# Designing a minibinder for a Bacteroides lipocalin-like protein

The target is a lipocalin-like domain-containing protein from Bacteroides.

Target sequence: MKTIWKATVCIVAVLLSFSIYSCGDDDDDAVGSRDLLLGTWNGVYYLSQEWEDGEKVSDSKEDFVNGTNRYSIEFKEDGTYVEKDVYNSSGSTNYYHGTWSYSGNKLTLIDTEEDNYTEVWIVTTMTENELVYELREKEKEDGTTYEYYEQHAFTR

Starting minibinder: MFIEDFSFRQNASHRRQLRRFERKGYSLETLLRMSEKELRALIKAGGVADPDRFIRWLRARAKQ

This is the structural model for those sequences.
Amino acid sequence: MKTIWKATVCIVAVLLSFSIYSCGDDDDDAVGSRDLLLGTWNGVYYLSQEWEDGEKVSDSKEDFVNGTNRYSIEFKEDGTYVEKDVYNSSGSTNYYHGTWSYSGNKLTLIDTEEDNYTEVWIVTTMTENELVYELREKEKEDGTTYEYYEQHAFTR
Amino acid sequence: MFIEDFSFRQNASHRRQLRRFERKGYSLETLLRMSEKELRALIKAGGVADPDRFIRWLRARAKQ
């Protein structure tokens, strides 16, 4: 067993492939405001992609509109959130709680029910009725570059 | 595929963590044959915030 495991521990906020390209402040579709984020957002989809040395090796998508499951998240003014997960096949509805903060274009979600697990998402779209945020991760191990990409899309 | 005892985000995070272990040569079967003490130590060294919850997820995954 190798000590490389410690070296592969990543924070969820990473340097991005588009990173330099969006560094200016002249992008008019930059994020909205904390107030615009408040309320309930209905999930449209979640996707996850993995890459090895620039080649995609995994691509999965959960469709919350046409699929069997439903998802929503509510951002409350007091800095808490509630996630609602609905499994149509079983009829189960489950609620999950945590805290959130929003600064610049970064949405921080802290899962207070799982040892304060923290995710930092980059908001790429925020309007009155559309919210998209994403997470990218890149790591190198034994000469192989691994990239991971997740995206959540919402509407209301 | 989501396991119902876990949030959608937890499922996504745990699938990512499992793939990282698999890339290091730890299949799901191998992980579950380890003693719980050894498994917890390995998982924690791998940066998993809540090893006990991840172990529950692994066990639930193996039943799928």
């Amino acid at each position: 067993m190798k000590t490389i495991w410690k070296a592969t521990v990543c924070i969820v906020a990473v340097l991005l492939s588009f990173s330099i390209y969006s560094c200016g402040d002249d992008d008019d579709d930059a994020v909205g405001s904390r107030d615009l984020l408040l309320g309930t957002w209905n999930g449209v989809y979640y996707l996850s992609q993995e890459w090895e040395d620039g080649e995609k090796v995994s691509d999965s998508k959960e469709d919350f509109v046409n699929g069997t499951n439903r998802y929503s998240i509510e951002f409350k003014e007091d800095g808490t959130y509630v996630e609602k997960d609905v499994y149509n096949s079983s009829g189960s509805t489950n609620y999950y709680h945590g805290t959130w903060s929003y600064s610049g274009n970064k949405l921080t979600l802290i899962d207070t029910e799982e040892d304060n697990y923290t995710e930092v998402w980059i908001v790429t779209t925020m309007t009155e009725n559309e919210l998209v945020y994403e997470l990218r991760e890149k790591e190198k191990e034994d000469g192989t570059t691994y990239e991971y990409y997740e995206q959540h899309a919402f509407t209301r | 595929m989501f396991i119902e005892d876990f949030s959608f985000r937890q499922n996504a995070s745990h699938r990512r963590q499992l793939r990282r272990f698999e890339r290091k040569g730890y299949s799901l079967e191998t992980l579950l044959r380890m003693s719980e003490k050894e498994l917890r130590a390995l998982i924690k060294a791998g940066g998993v915030a809540d090893p006990d919850r991840f172990i529950r997820w692994l066990r639930a995954r193996a039943k799928q």

All structures and binding effects described here come from computation rather than measurement.

## The start of the binder's first helix

What happens with S7->W + R9->Y, where the binder's opening loop meets its first helix? The modelled interaction gets far weaker, and the mutant cannot be placed reliably. Binder S7 lay against target Y96, while R9 formed salt bridges with target E83 and E119. Added bulk and lost charge are both plausible causes, but this pair cannot separate them.

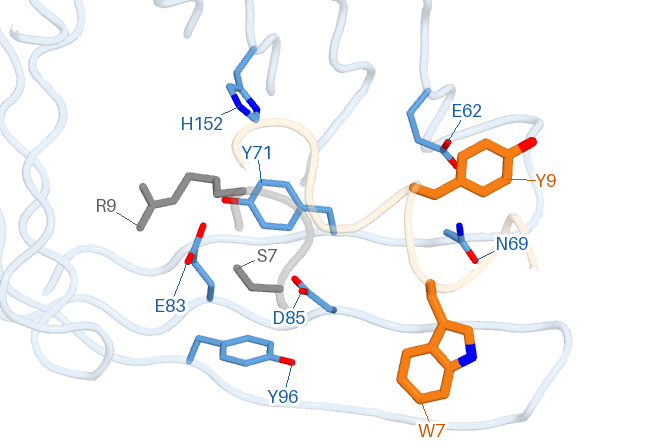
S7->W + R9->Y laid onto the earlier pose near target E83, D85 and Y96, with old side chains gray, new ones orange and target residues blue. Each close-up shows one of several predicted models, with close polar atoms joined by dashes; some don't hold up in repeat predictions, and the text doesn't count them.

How does the neighboring Q10->V fare? It ranks worse than the incumbent, which is still the starting design. Glutamine hydrogen-bonded to target D111 and E114, whereas valine rests against target Y117. A nonpolar contact seems a poor exchange for an amide that can donate hydrogen bonds to acids.

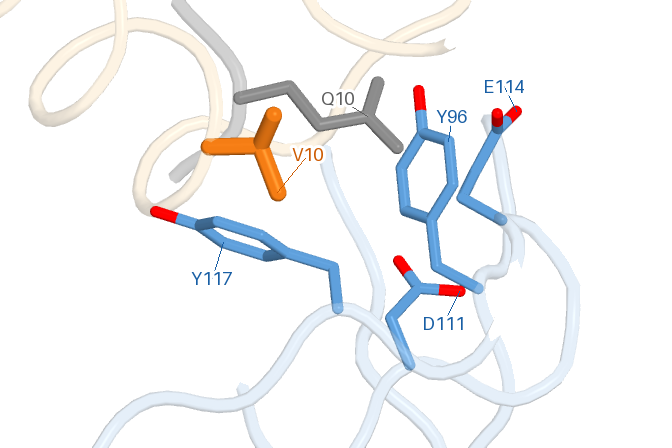
Q10->V with target D111, E114 and Y117.

And if only one side chain is trimmed, with R9->A? This is expected to reduce affinity. The salt bridges go, as does a hydrogen bond to target Y81, and the binder resettles with A9 against target Y96. Arginine's reach and charge probably both matter among these acidic strands.

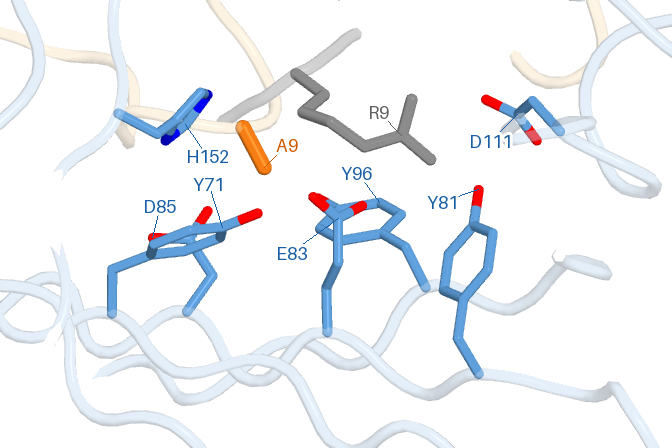
R9->A with target Y81, E83, D85 and Y96.

## Along the helix and its flanking loops

What does R23->H do, near the helix's far end? The modelled interaction gets much stronger, and this mutant becomes the incumbent. Arginine paired with target E50 and touched Y146. Histidine gives up that salt bridge, but lies against target Y146 and Y148 and hydrogen-bonds to E139 and Y148. A compact polar ring appears to suit this mixed aromatic and acidic patch.

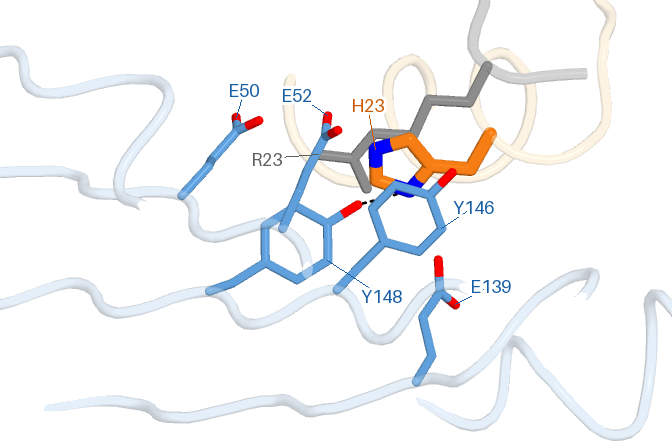
R23->H with target E50, E139, Y146 and Y148.

With H23 in place, what about E4->V + S13->N, in the opening loop and mid-helix? The mutant is expected to be a stronger binder, and both mutations are carried forward. Binder E4 touched target Y87 and hydrogen-bonded to S90; valine only grazes them. N13 adds a hydrogen bond to target Y117, and the backbone of binder F8 gains one to target Y87. The new bonds may help, as may removing an acid near an acidic target, but neither mutation can be credited alone.

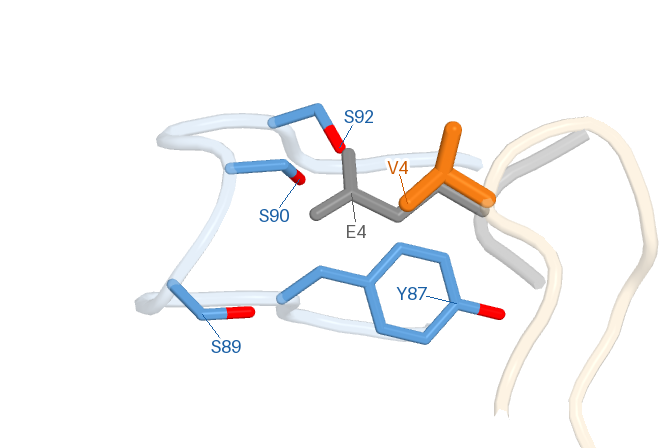
E4->V with target Y87, S90 and S92.

Where does K24->G + G25->A, at the helix's exit, leave the design? It ranks far worse. Binder K24 lay against target W5 and formed a salt bridge with E141, and neither new residue keeps a lasting contact. That loss may be responsible, though moving a glycine could also disturb the turn.

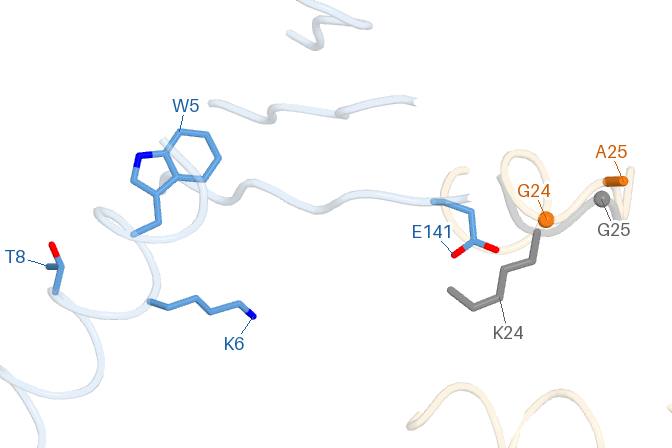
K24->G + G25->A with target W5 and E141.

## Around the target's E114 loop and the opposite face of the site

What follows from Q10->R + R53->K, the latter in the binder's fourth helix? The pair is predicted to be very harmful. R10 forms salt bridges with target D111, E113 and E114, and K53 keeps its predecessor's bridge to E114. Yet the binder moves, losing the hydrogen bonds from its F8 backbone to target Y87 and from H23 to target Y148. Local gains may be costing fit elsewhere.

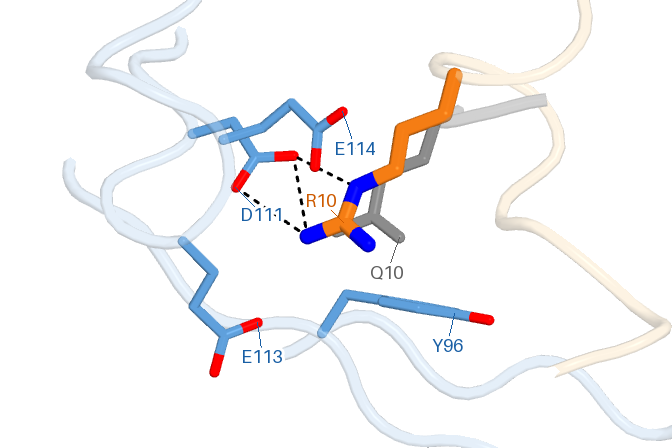
Q10->R with target Y96, D111, E113 and E114.

Suppose the combination is D5->G + Q10->R? Again, the modelled interaction gets far weaker. Position 5, in the opening loop, only brushes the target before and after. R10 pairs with target E114, but the binder is displaced and its F8 loses the backbone bond to target Y87. Arginine is the common factor, although glycine could also loosen the loop.

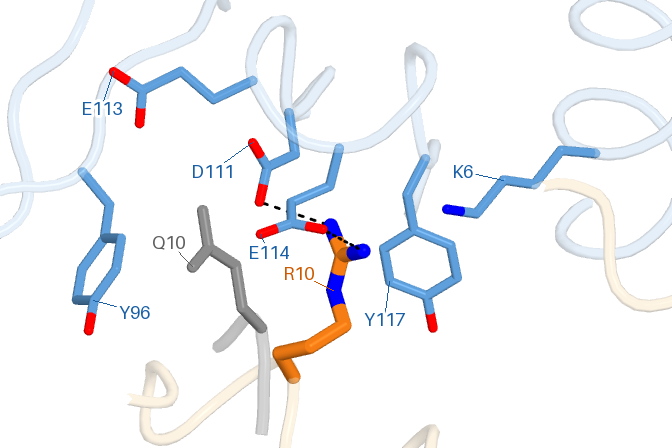
Q10->R with target D111, E114 and Y117.

How about F6->H + A12->S, one in the opening loop and one in the first helix? This is expected to reduce affinity sharply. The binder changes position, and the backbone bonds from its residues 6 and 8 to target Y87 disappear. S12, like the alanine, makes only glancing contact. The loop may have lost its alignment, through either mutation.

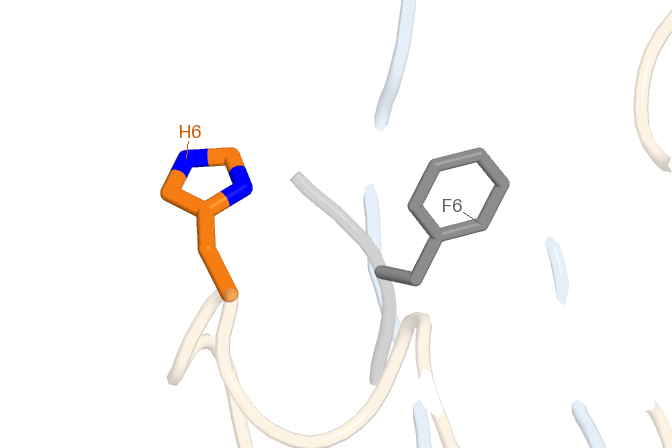
F6->H, with the old binder laid onto the new pose and no target residue near enough to draw.

What does R53->K do by itself? It is predicted to be harmless, ranking about level, and the incumbent stays. Lysine still touches target E114 and trades the salt bridge for a hydrogen bond to the backbone of E113. This position seems to accept either basic residue, which casts suspicion on Q10->R in the earlier pair.

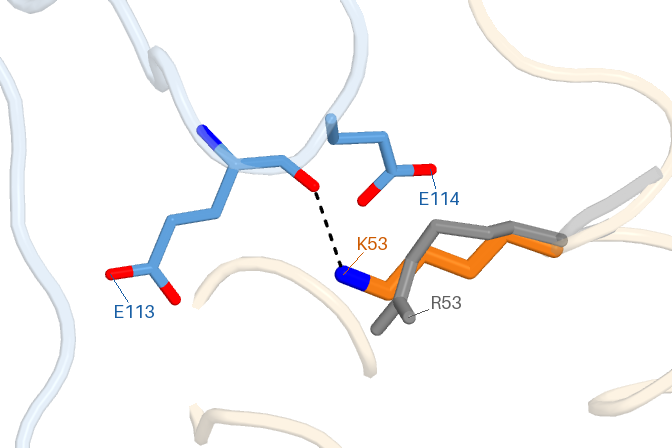
R53->K with target E113 and E114.

And the same exchange in the first helix, R20->K? This mutant ranks worse. Lysine keeps the salt bridge to target E137 and adds contact with E139 and Y148, so the local contacts do not explain the result. Arginine's broader charged tip may fit these acids better.

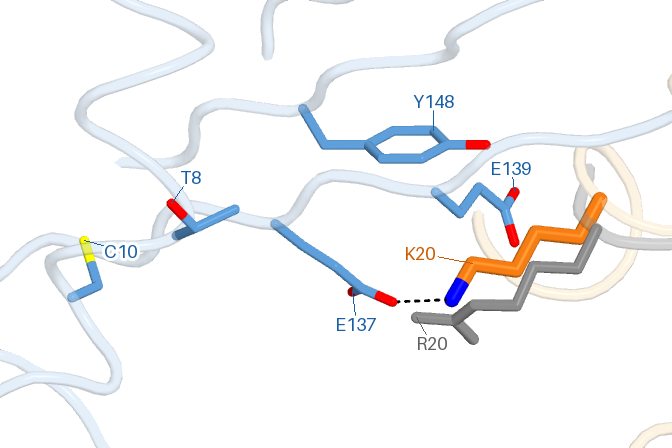
R20->K with target E137, E139 and Y148.

What, then, of Q10->R alone? It is expected to be a much weaker binder. R10 again bridges to target D111, E113 and E114, but as the binder moves, its F8, R16 and R20 lose bonds to target Y87, E119 and E137 respectively. Since valine also fared poorly, this spot probably calls for a polar side chain of about glutamine's length.

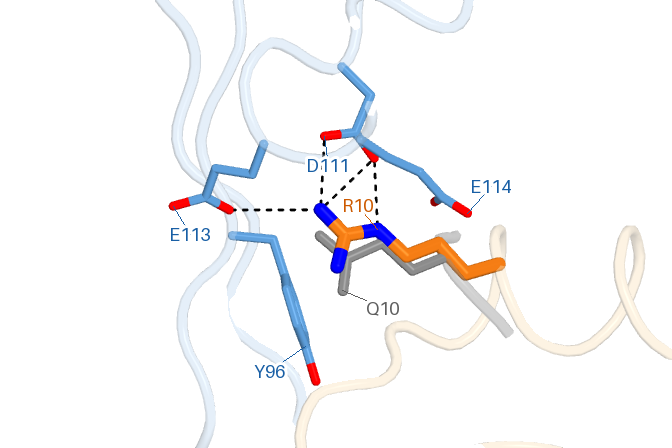
Q10->R with target D111, E113 and E114.

What happens when mutations sit one helical turn apart, as in Q10->R + H14->K? The mutant ranks far worse, and no trustworthy binding arrangement emerges. In the incumbent, Q10 and H14 hydrogen-bond to target D111 and E114 respectively. Q10->R already carries a large penalty, so the lysine's part is unknown.

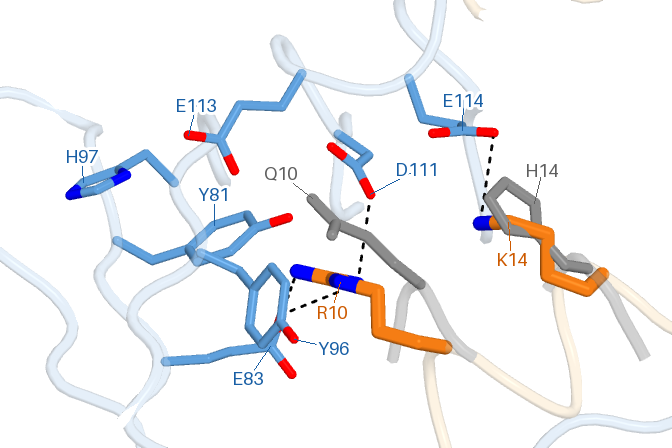
Q10->R + H14->K with target D111, E113 and E114.

How does R20->K fare alongside I43->A, in the binder's third helix? The modelled interaction gets weaker. K20 now pairs with target E139 and E141 in place of E137, and binder H23 loses its hydrogen bond to target Y148. Position 43 has no persistent target contact in either form, and the outcome resembles that of R20->K alone.

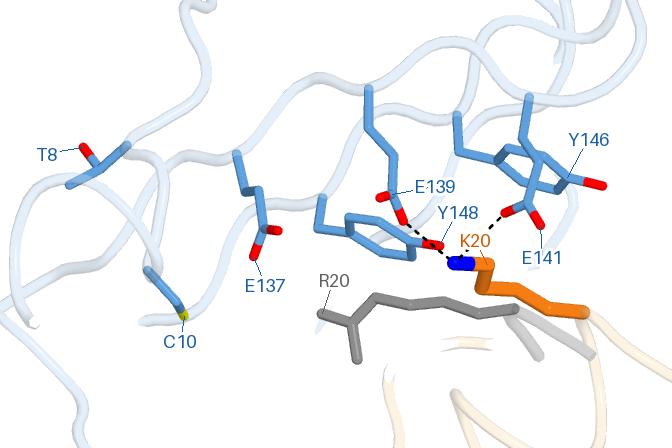
R20->K with target E137, E139, E141 and Y148.

What about Q10->R + N13->A, both in the first helix? The combination is predicted to be strongly harmful. R10 pairs with target D111 and E114, while A13 still touches target Y117 but cannot make asparagine's hydrogen bond. Binder F8 again loses its bond to target Y87. With Q10->R present, the cost of N13->A cannot be judged.

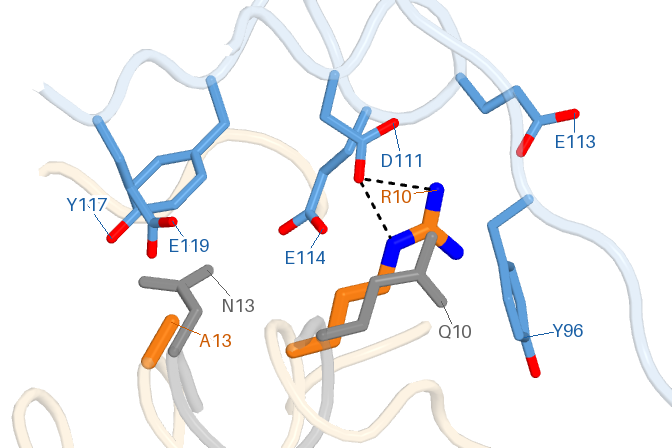
Q10->R + N13->A with target D111, E114 and Y117.

## The opening loop and the body of the first helix

What comes of changing both phenylalanines in the opening loop, F2->M + F6->H? The mutant ranks far worse. M2 still touches target Y87, and H6 keeps the backbone bond to it, so these contacts offer no explanation. Farther along, binder H14 and R16 lose hydrogen bonds to target E114 and Y117, perhaps reflecting a subtler change in fit.

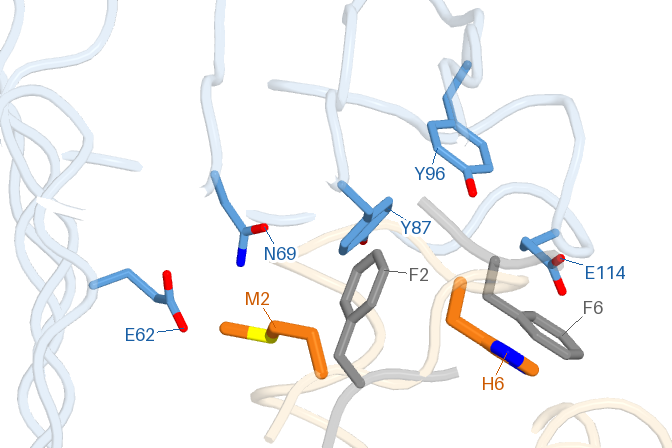
F2->M + F6->H with target E62 and Y87.

And F8->W + N13->A, at the start and middle of the helix? This is expected to reduce affinity greatly. Binder F8 nestled among target Y46, E62, F64, Y71 and H152. Of these, tryptophan keeps only F64 and Y71, and it also loses the backbone bond to Y87. The larger ring may fit the pocket badly, but A13 drops its hydrogen bond to target Y117 too, so either could contribute.

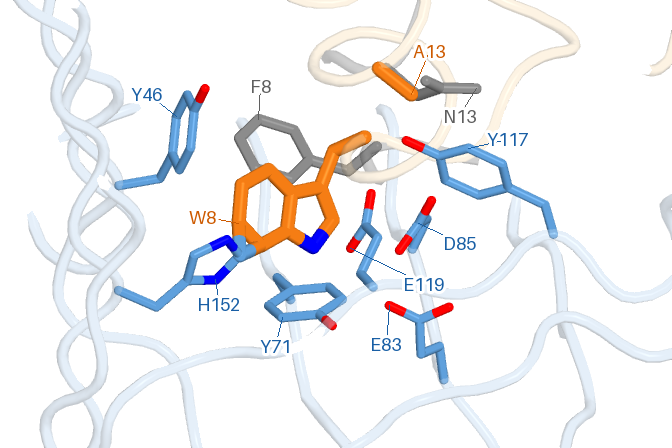
F8->W + N13->A with target Y46, Y71, D85, Y117 and H152.

What does the mid-helix mutation Q17->I do? The modelled interaction gets much weaker. Neither residue holds a consistent target contact, yet the binder moves, and its F8 and N13 lose hydrogen bonds to target Y87 and Y117. A side chain that branches near the backbone may alter how the helix sits, though the contacts do not establish a cause.

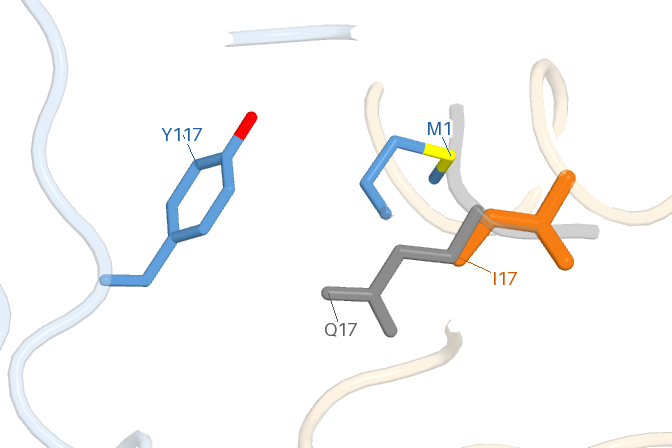
Q17->I with target M1 and Y117.

What about mutations on either side of the helix, F6->Y + K24->Q? The mutant is expected to be a far weaker binder. Q24 loses the lysine's contacts with target W5 and E141, and in the displaced binder the backbone bonds from residues 6 and 8 to target Y87 are gone. Either mutation could be responsible.

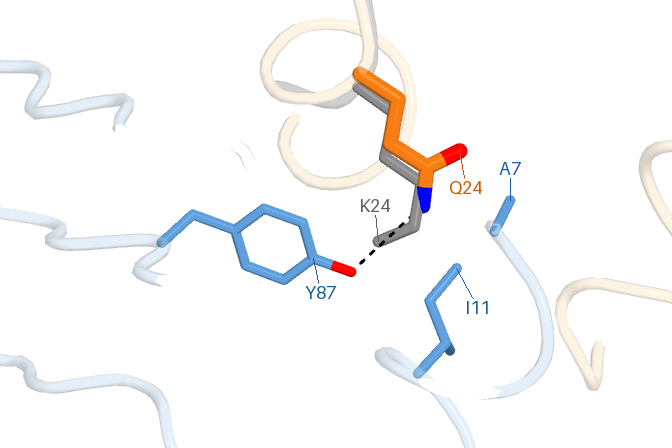
K24->Q, with the old binder laid onto the new pose, near target A7, I11 and Y87.

## What the target asks of a binder

The best design carries E4->V + S13->N + R23->H. It ranks far better than the start, and its interface is predicted with confidence.

Final minibinder: MFIVDFSFRQNANHRRQLRRFEHKGYSLETLLRMSEKELRALIKAGGVADPDRFIRWLRARAKQ

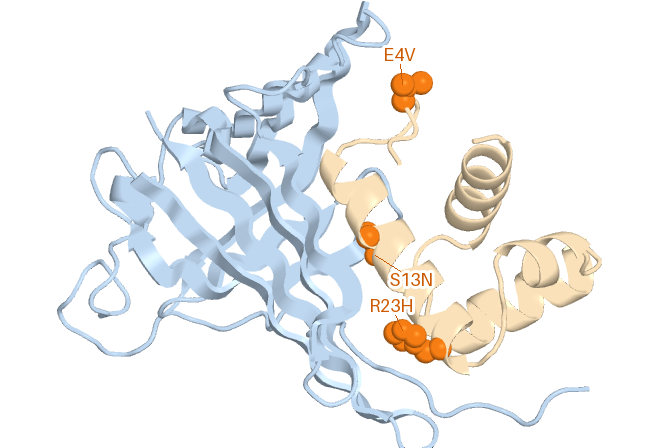
The whole final complex, with the target pale blue, the binder pale orange and the side chains that differ from the start as orange spheres.

The predictions favor a first helix that lays basic side chains along the target's acidic strands. They prefer arginine to alanine at binder position 9, facing target E83 and E119, and to lysine at 20, facing E137. Binder R16 and R19 add salt bridges, though neither was varied. The clearest gain comes from histidine at 23, a polar ring beside target E139, Y146 and Y148. Glutamine is favored at 10, valine at 4 and asparagine at 13 are favored as a pair, and 53 accepts arginine or lysine.

At the helix's start, the predictions favor F8 in its largely aromatic pocket, with the nearby backbone bonded to target D85 and Y87. Many poorly ranked mutants lose the bond from F8 to Y87. Binder F2, F6, F8 and K24 look worth keeping, although each was changed only alongside another mutation.

The predictions argue against arginine or valine at 10 and isoleucine at 17. Even on this acidic target, they favor added positive charge only cautiously: the salt bridges gained at position 10 came with lost contacts elsewhere and a much weaker modelled interaction.